# Mutating a nanobody against a HEPN domain-containing protein

The target is a HEPN domain-containing protein: MNHHDEASLRSAISRAYYGVFCISRNKKDFKNYKLKKGENIHRIIINKYKNSHDNNEKIVGKYLDDLRRNRNYSDYDEDKTIDFELAQRVLIKTKKILDNLGIKL

The starting nanobody, numbered sequentially along its chain, is: EVQLVESGGGVVQPGGSLRLSCAASGSISDIIMMAWYRQAPGKQRELVALIFGSGFTLSADSVKGRFTISRVNAKDTVYLQMNSLRPEDTALYYCYMVVEPGGEEGDYWGQGTLVTVSS

Backbone model:
Amino acid sequence: MNHHDEASLRSAISRAYYGVFCISRNKKDFKNYKLKKGENIHRIIINKYKNSHDNNEKIVGKYLDDLRRNRNYSDYDEDKTIDFELAQRVLIKTKKILDNLGIKL
Amino acid sequence: EVQLVESGGGVVQPGGSLRLSCAASGSISDIIMMAWYRQAPGKQRELVALIFGSGFTLSADSVKGRFTISRVNAKDTVYLQMNSLRPEDTALYYCYMVVEPGGEEGDYWGQGTLVTVSS
């Protein structure tokens, strides 16, 4: 995989986060929440899950937070093997989020 | 604004097949994820299958092996091929789509297409 493919892979990882974030937000009926000044909807949703009394929801919050940090990760110039390993970890976390939302996949 | 139009619903006997389609209209740039949900009367809406722009798909266990989600690459259209239909598959089926945000949240729902599985 060349450097162009690495940028494309990084973009695909970020887009996967947004997809499962939307599913998670909708599960909490938060799509139409009106943000107050200084609020970040991603942090609000992640914290709602992380602070839940339901252990499955805590796991959702943990993995959403992990995926969000991976999206924000600055340059990590590793070989192509590391890039594919990151994509596999994102896939695993995505499936765990969906499983713990009660979506049997 | 993006509008989703579902089609292909109808009445079918148990064991039959249907193909649902969902077309996006309006100004749409990039589709991140497309999905089908369903809602039977008196029940919560549930995810049936999803497909990411990468082609990666997931299906609910209840439909695994019977339903296949797919996408036409050059069109903003997603399909749900439904085989070996059962009475418990009777529901209103909704198309759901997540697109690249342009300043507002970029996810959309269709109005639904009814699937009735009955003898």

All structures here, and all calls on whether binding rises, falls or holds, are computed rather than measured.

## CDR3 and the target's Tyr18 to Lys31 stretch

Trial 1 makes Y96T/D107S in CDR3. The binder's Tyr96 hydrogen-bonds to target Asn26. Its Asp107 does too, while forming salt bridges with target Arg25 and Lys31. In a word, the prediction for Y96T/D107S is worse, so the starting design remains the template, the best design so far on which each trial is built. The variant has no reliable modelled pose. Both new side chains are shorter and a negative charge is gone, which probably undoes this polar network, but the blame can't be divided.

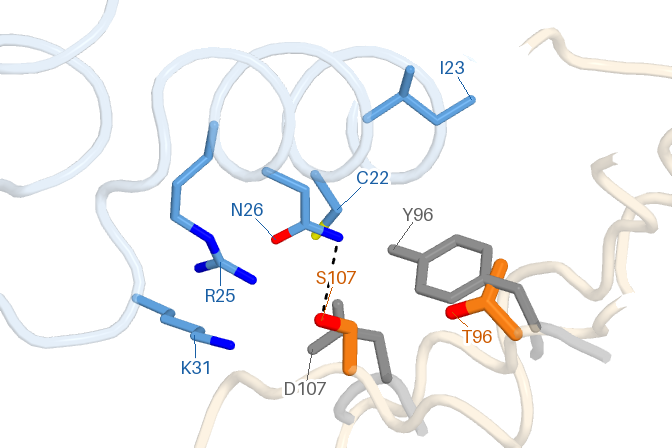
D107S/Y96T beside target Arg25, Asn26 and Lys31, with old side chains in gray, new ones in orange and target residues in blue. Here and below, any dashes link polar atoms that lie close in one sampled model; the text follows the consensus of the predictions, so the two can differ.

Trial 2 logs D107R alone, reversing the charge that pairs with target Arg25 and Lys31. Predicted affinity: worsened. There is no trustworthy structure to inspect, but an arginine facing two basic residues would likely replace attraction with repulsion.

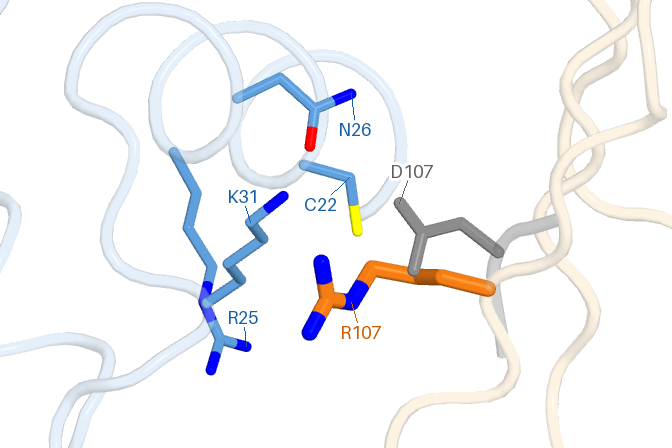
D107R with target Cys22, Arg25, Asn26 and Lys31.

Trial 3 is S59D/D107Q. Ser59, in CDR2, only grazes target Lys104 and Leu105, while Asp107 holds its salt bridges. Set against the template, this variant is predicted to be a weaker binder. Its placement is uncertain. Glutamine can hydrogen-bond but has no charge, which may be the problem, although S59D could contribute.

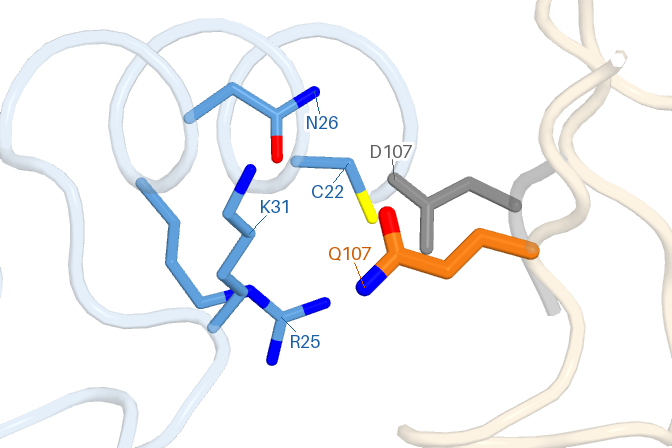
D107Q with target Arg25, Asn26 and Lys31.

Trial 4 tries Y96M, replacing the tyrosine that hydrogen-bonds to target Asn26. If I had to sum up its computed effect in a word, it'd be worse. No dependable pose emerges. Methionine has neither the ring nor the hydroxyl, so I suspect this position needs a polar group held at tyrosine's reach.

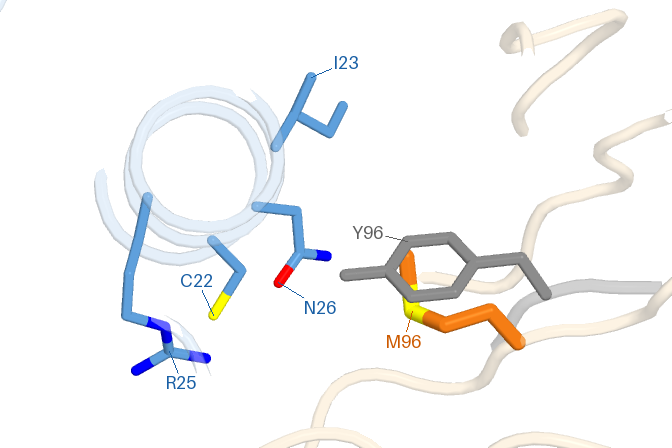
Y96M with target Cys22, Ile23, Arg25 and Asn26.

Trial 5 logs V98L, at a CDR3 valine that rests against target Tyr18 and Cys22. Expected affinity for the target: reduced. The complex is too uncertain to read contacts from. Leucine is also hydrophobic, but it is longer and branches further out, so it may not fit a space that suits valine.

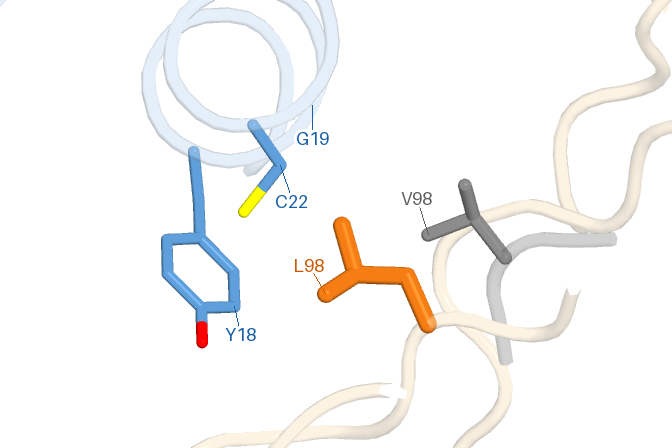
V98L with target Tyr18, Gly19 and Cys22.

## The CDRs around the target's Arg15 to Asn26 helix

Trial 6 combines M33L/T57I. Met33, in CDR1, lies against target Gly19 and Ile23, and Thr57, in CDR2, has no lasting contact. Compared with the template, the variant is a stronger binder in the prediction, and both mutations carry forward. Leu33 sits on target Gly19, while Ile57 still has no steady partner. A less flexible side chain may suit the bare helix surface at a glycine, but no added contact explains the gain, and either mutation could be responsible.

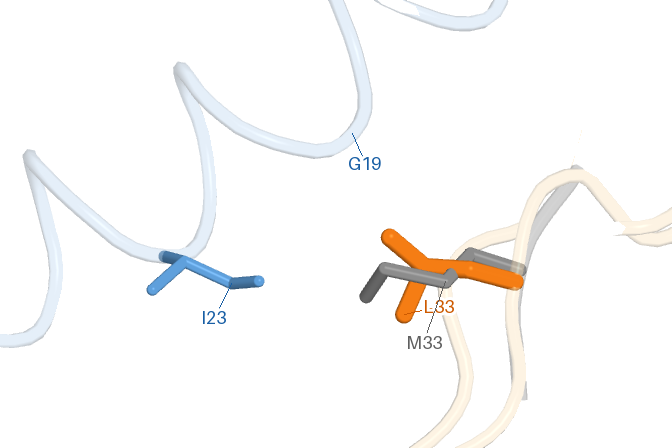
M33L with target Gly19 and Ile23.

Trial 7 is F52L/G106T. Phe52, in CDR2, presses on target Ala16 and Thr94, and Gly106, in CDR3, brushes target Tyr18. My one-word summary of the prediction is worse. The variant can't be placed with confidence. Leucine may underfill the space the ring occupies, or threonine may strain the loop where glycine was.

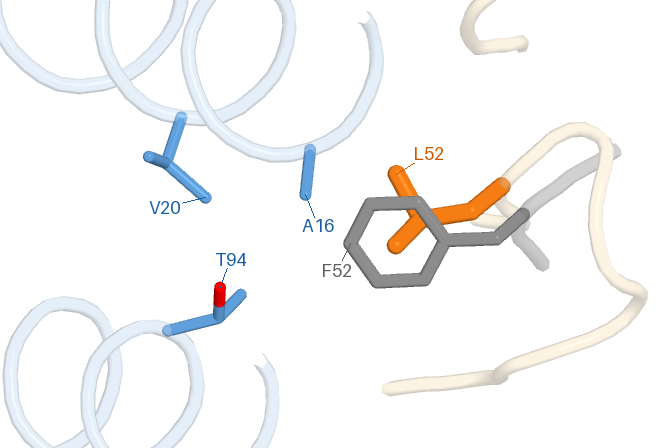
F52L with target Ala16, Val20 and Thr94.

Trial 8 logs I31E/D107Q. Ile31, in CDR1, just reaches target Arg15, and Asp107 engages target Cys22, Arg25, Asn26 and Lys31. Modelled affinity: lower. Glu31 hydrogen-bonds to Arg15 through its backbone, without forming a salt bridge. Gln107 keeps only faint contacts. Elsewhere, binder Glu105 pairs with target Arg25 and binder Leu47 meets target Ile23, but these gains apparently fall short. The lost aspartate is my main suspect, as in trial 3.

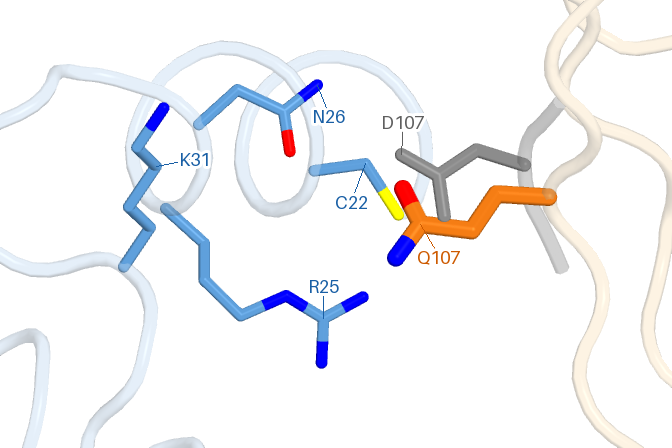
D107Q with target Cys22, Arg25, Asn26 and Lys31.

Trial 9 makes I32D/D107E. Ile32, in CDR1, leans on target Arg15 and Tyr18, and Asp107 bridges target Arg25 and Lys31. Against the template, this variant is predicted to be a far weaker binder. It yields no credible pose. Aspartate at 32 removes a hydrophobic surface and may be costly to strip of water, while glutamate at 107 keeps the charge but may overshoot its partners. The trial doesn't separate the two.

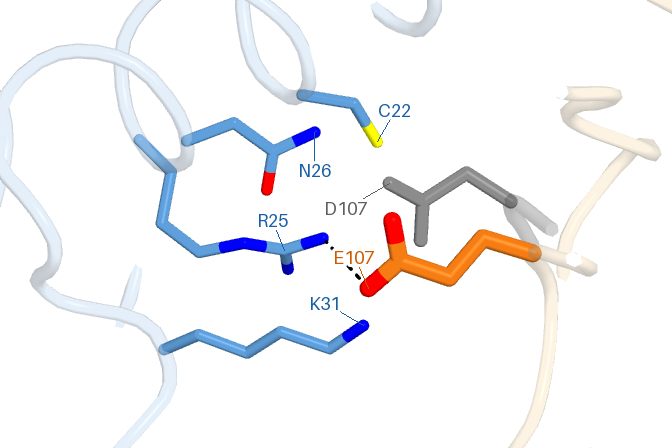
D107E with target Arg25, Asn26 and Lys31.

Trial 10 is L33A/P101V. The binder's Leu33 covers target Gly19, and Pro101, in CDR3, lies on target Tyr18. In a word, the computed result is worse. Neither new residue holds a steady contact, and binder Asp107 loses its hydrogen bonds to target Asn26 and Lys31. The binder's Leu50, Phe52 and Glu105 pick up packing along the helix, seemingly too little to compensate.

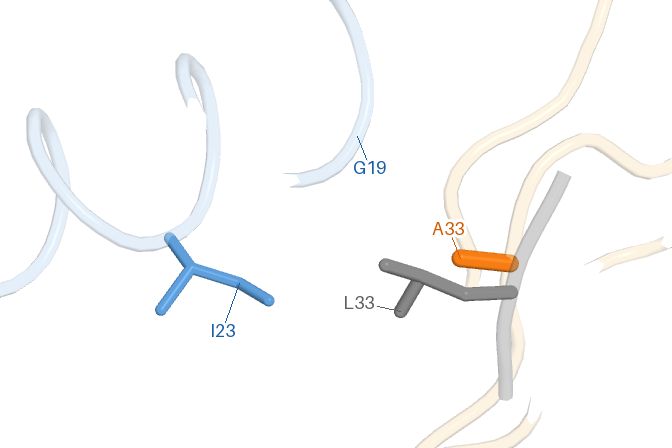
L33A with target Gly19 and Ile23.

## CDR2 and the target's C-terminal segment

Trial 11 logs L58R, at a CDR2 leucine that touches target Leu105. Predicted affinity: greatly improved, and this becomes the template. Arg58 runs along target Leu98, Ile103, Lys104 and Leu105 and forms a salt bridge with target Asp99. Arginine probably suits this spot because its long hydrocarbon stem can pack while its charged tip reaches the acid.

The rest of the interface adjusts too. Binder Tyr37 gains a hydrogen bond to target Asn26, and binder Leu50 and Phe56 meet target Ile23 and Lys95, respectively. Binder Asp107 gives up its hydrogen bonds to target Asn26 and Lys31, so those particular bonds seem dispensable here.

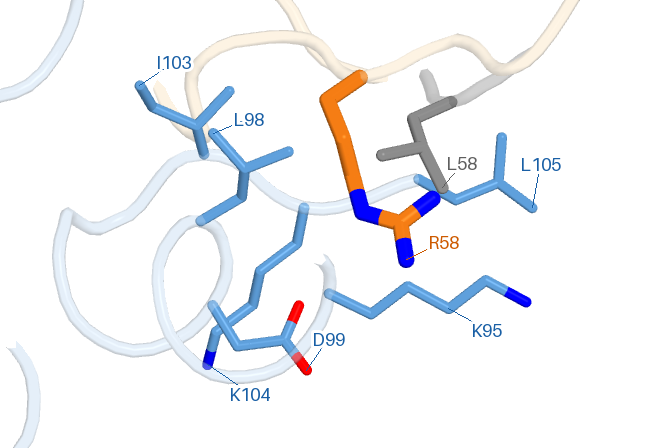
L58R with target Leu98, Asp99, Ile103, Lys104 and Leu105.

Trial 12 makes F56L/R58L. The binder's Phe56 rests on target Lys95 and Leu98, and Arg58 has the contacts just described. Next to the template, the variant is expected to bind more weakly. Leu56 touches target Leu91 instead, and Leu58 keeps only target Leu98 and Leu105. A hydrogen bond from binder Tyr96 to target Arg25 also goes. Given trial 11, losing the arginine's reach and charge is the likeliest cause.

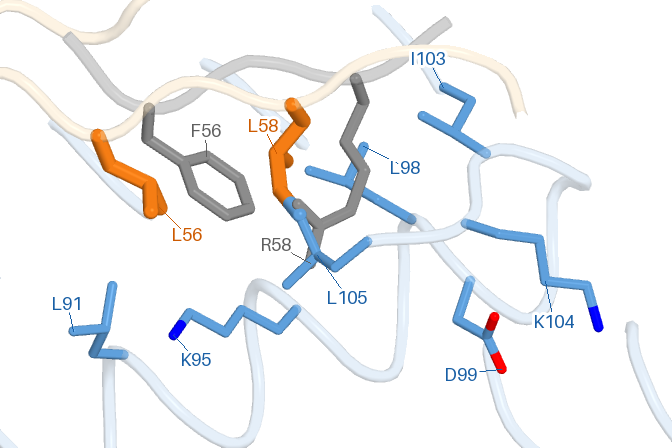
R58L/F56L with target Leu91, Lys95, Leu98, Asp99 and Leu105.

## The edges near target Arg15, Tyr18 and Lys104

Trial 13 is E100K/G106N, both in CDR3. Glu100 forms a salt bridge with target Arg15, and Gly106 skims target Tyr18. If I had to give the prediction one word, it'd be neutral, so the template stays. Lys100 only grazes target Ser14, and Asn106 remains marginal. Binder Glu105 takes over from Pro101 against target Tyr18. The lost salt bridge apparently contributes little, as often happens when water can compete for the charges.

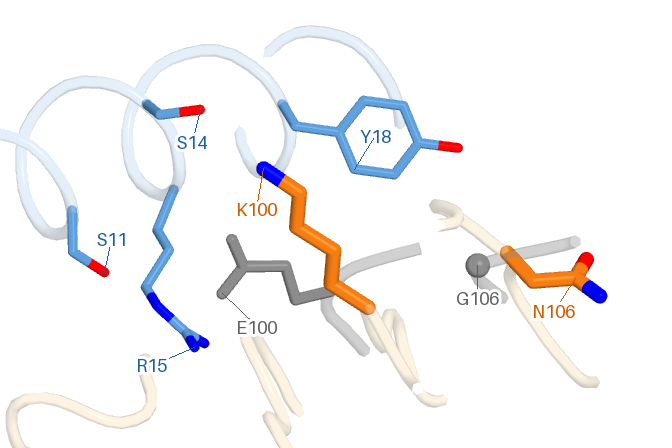
E100K/G106N with target Ser14, Arg15 and Tyr18.

Trial 14 logs I32V/R58L. The binder's Ile32 contacts target Arg15 and Tyr18, while Arg58 holds target Asp99 and the nearby tail. Computed affinity: worsened. Val32 keeps only target Arg15, Leu58 keeps only target Leu105, and the nanobody shifts. Binder Asp61 and Asp107 regain hydrogen bonds, but its Leu33 and Leu50 come off target Ile23, and its Tyr37 loses target Asn26. Removing the arginine again probably matters, so the cost of the shorter valine is unclear.

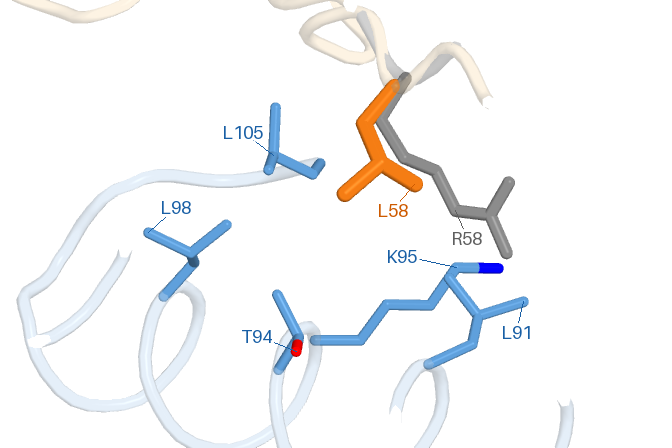
R58L with target Lys95, Leu98 and Leu105, the old binder overlaid on the new pose.

Trial 15 tries E100M alone, replacing the glutamate paired with target Arg15. Set against the template, it is predicted to be an equivalent binder and isn't kept. Met100 lightly touches target Ser14, Arg15 and Tyr18. Binder Phe52 gains contact with target Gly19, while Arg58 loses target Leu98. This is cleaner evidence that position 100 doesn't need its charge.

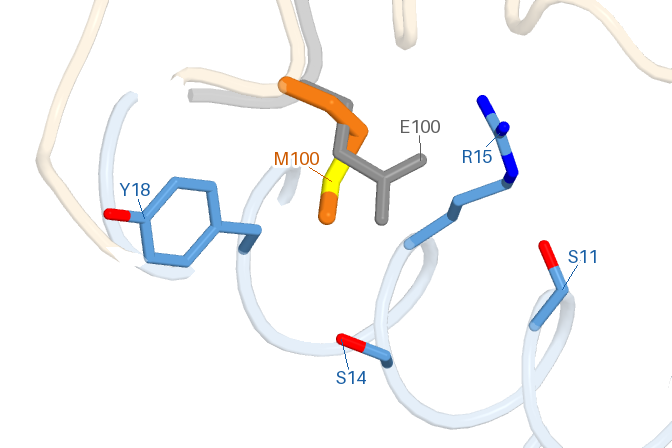
E100M with target Ser14, Arg15 and Tyr18.

Trial 16 makes I31V/S59R. Both binder residues hydrogen-bond through their backbones, Ile31 to target Arg15 and Ser59 to the backbone of target Lys104. The modelled effect, in a word, is neutral, and the template is unchanged. Both bonds survive, presumably because main-chain contacts depend little on which side chain is attached.

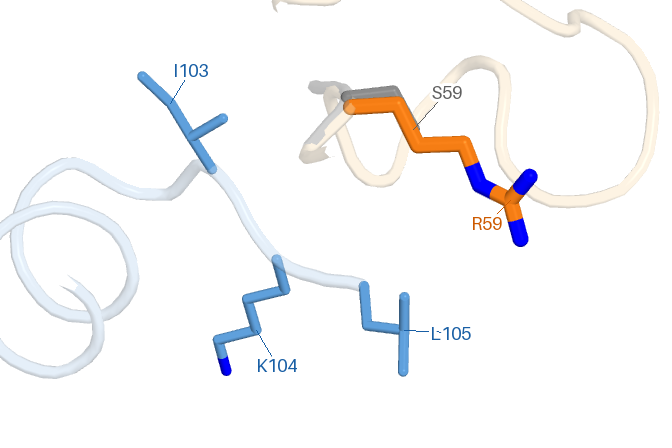
S59R with target Ile103, Lys104 and Leu105.

Trial 17 logs I57V/G106S. The binder's Ile57 and Gly106 make only glancing contact with target Leu105 and Tyr18, respectively. Predicted affinity: maintained, with neither mutation kept. The replacements are just as peripheral, which likely explains the tolerance. Binder Arg58 loses its contact with target Leu98 at no evident cost.

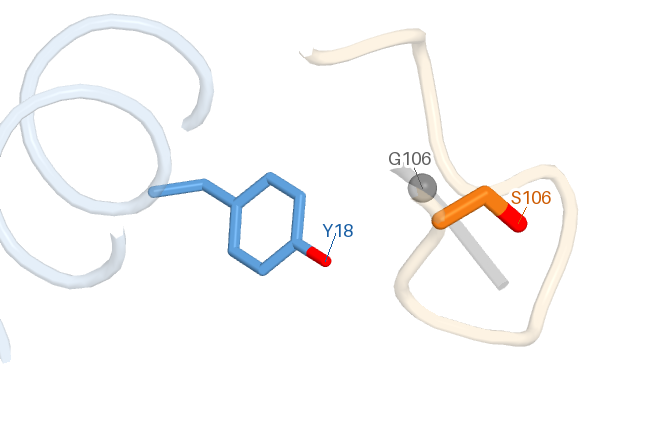
G106S with target Tyr18.

## The hydrophobic patch around target Gly19

Trial 18 is F52W/F56H, both in CDR2. In the template, Phe52 contacts target Thr94, and Phe56 lies on target Lys95 and Leu98. The variant is predicted to be a stronger binder than the template and replaces it. Trp52 spans target Ala16, Gly19, Val20, Thr94 and Leu98, whereas His56 has no stable contact. Binder Leu47 also reaches target Ile23, and Arg58 hydrogen-bonds to the backbone of target Ile103. The larger ring plausibly fills the room left by small residues where two helices meet. That would fit trial 7, although neither trial isolates position 52.

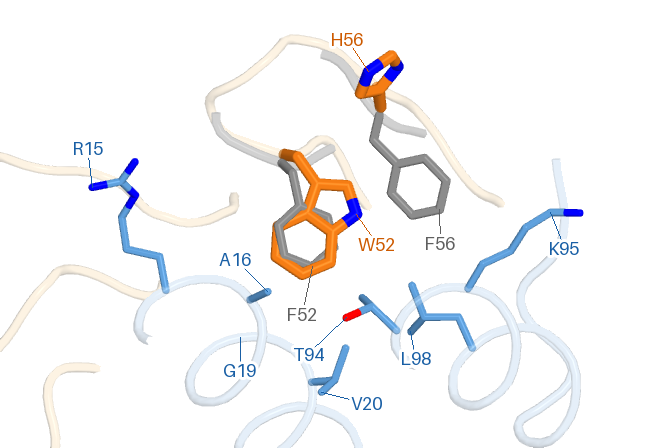
F52W/F56H with target Ala16, Gly19, Val20, Thr94, Lys95 and Leu98.

Trial 19 makes L33I, at the CDR1 leucine now covering target Gly19 and Ile23. Summed up in a word, the prediction is neutral, so leucine stays. Ile33 covers the same residues, suggesting that either branching pattern fits. A new hydrogen bond from binder Lys64 to the backbone of target Lys104 brings no clear benefit.

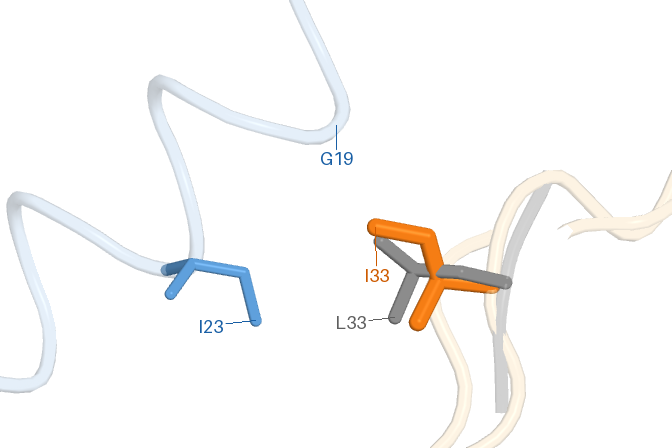
L33I with target Gly19 and Ile23.

## The whole interface

The best design comes from trial 18, carries M33L/F52W/F56H/T57I/L58R and is predicted to bind far better than the start. Its sequence is: EVQLVESGGGVVQPGGSLRLSCAASGSISDIILMAWYRQAPGKQRELVALIWGSGHIRSADSVKGRFTISRVNAKDTVYLQMNSLRPEDTALYYCYMVVEPGGEEGDYWGQGTLVTVSS

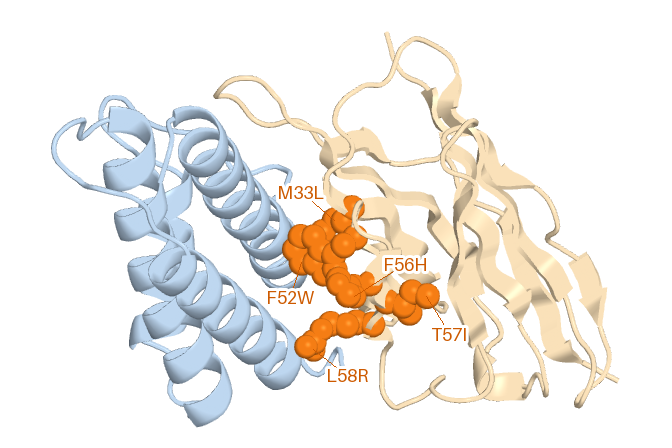
The final complex, with the target in pale blue, the binder in pale orange and side chains that differ from the start as orange spheres.

The predictions most clearly favor arginine at binder position 58, lying along the target's tail and pairing with its Asp99. They also favor a large aromatic at 52 between the target's helices, though tryptophan was only tried together with His56. Along the target's Arg15 to Ile23 stretch, the preferred binder residues are hydrophobic and closely fitted: Ile32, leucine or isoleucine at 33, Val98 and Pro101. Near target Arg25 and Asn26, they are polar or acidic: Tyr96 and Asp107, supported by Glu105 and framework Tyr37.

Binder positions 31, 57, 59, 100 and 106 tolerate at least some substitutions without a predicted gain. On this evidence, avoid replacing Asp107, Tyr96 or Arg58 or enlarging Val98, and be wary of shrinking the side chains at 32, 33 and 52.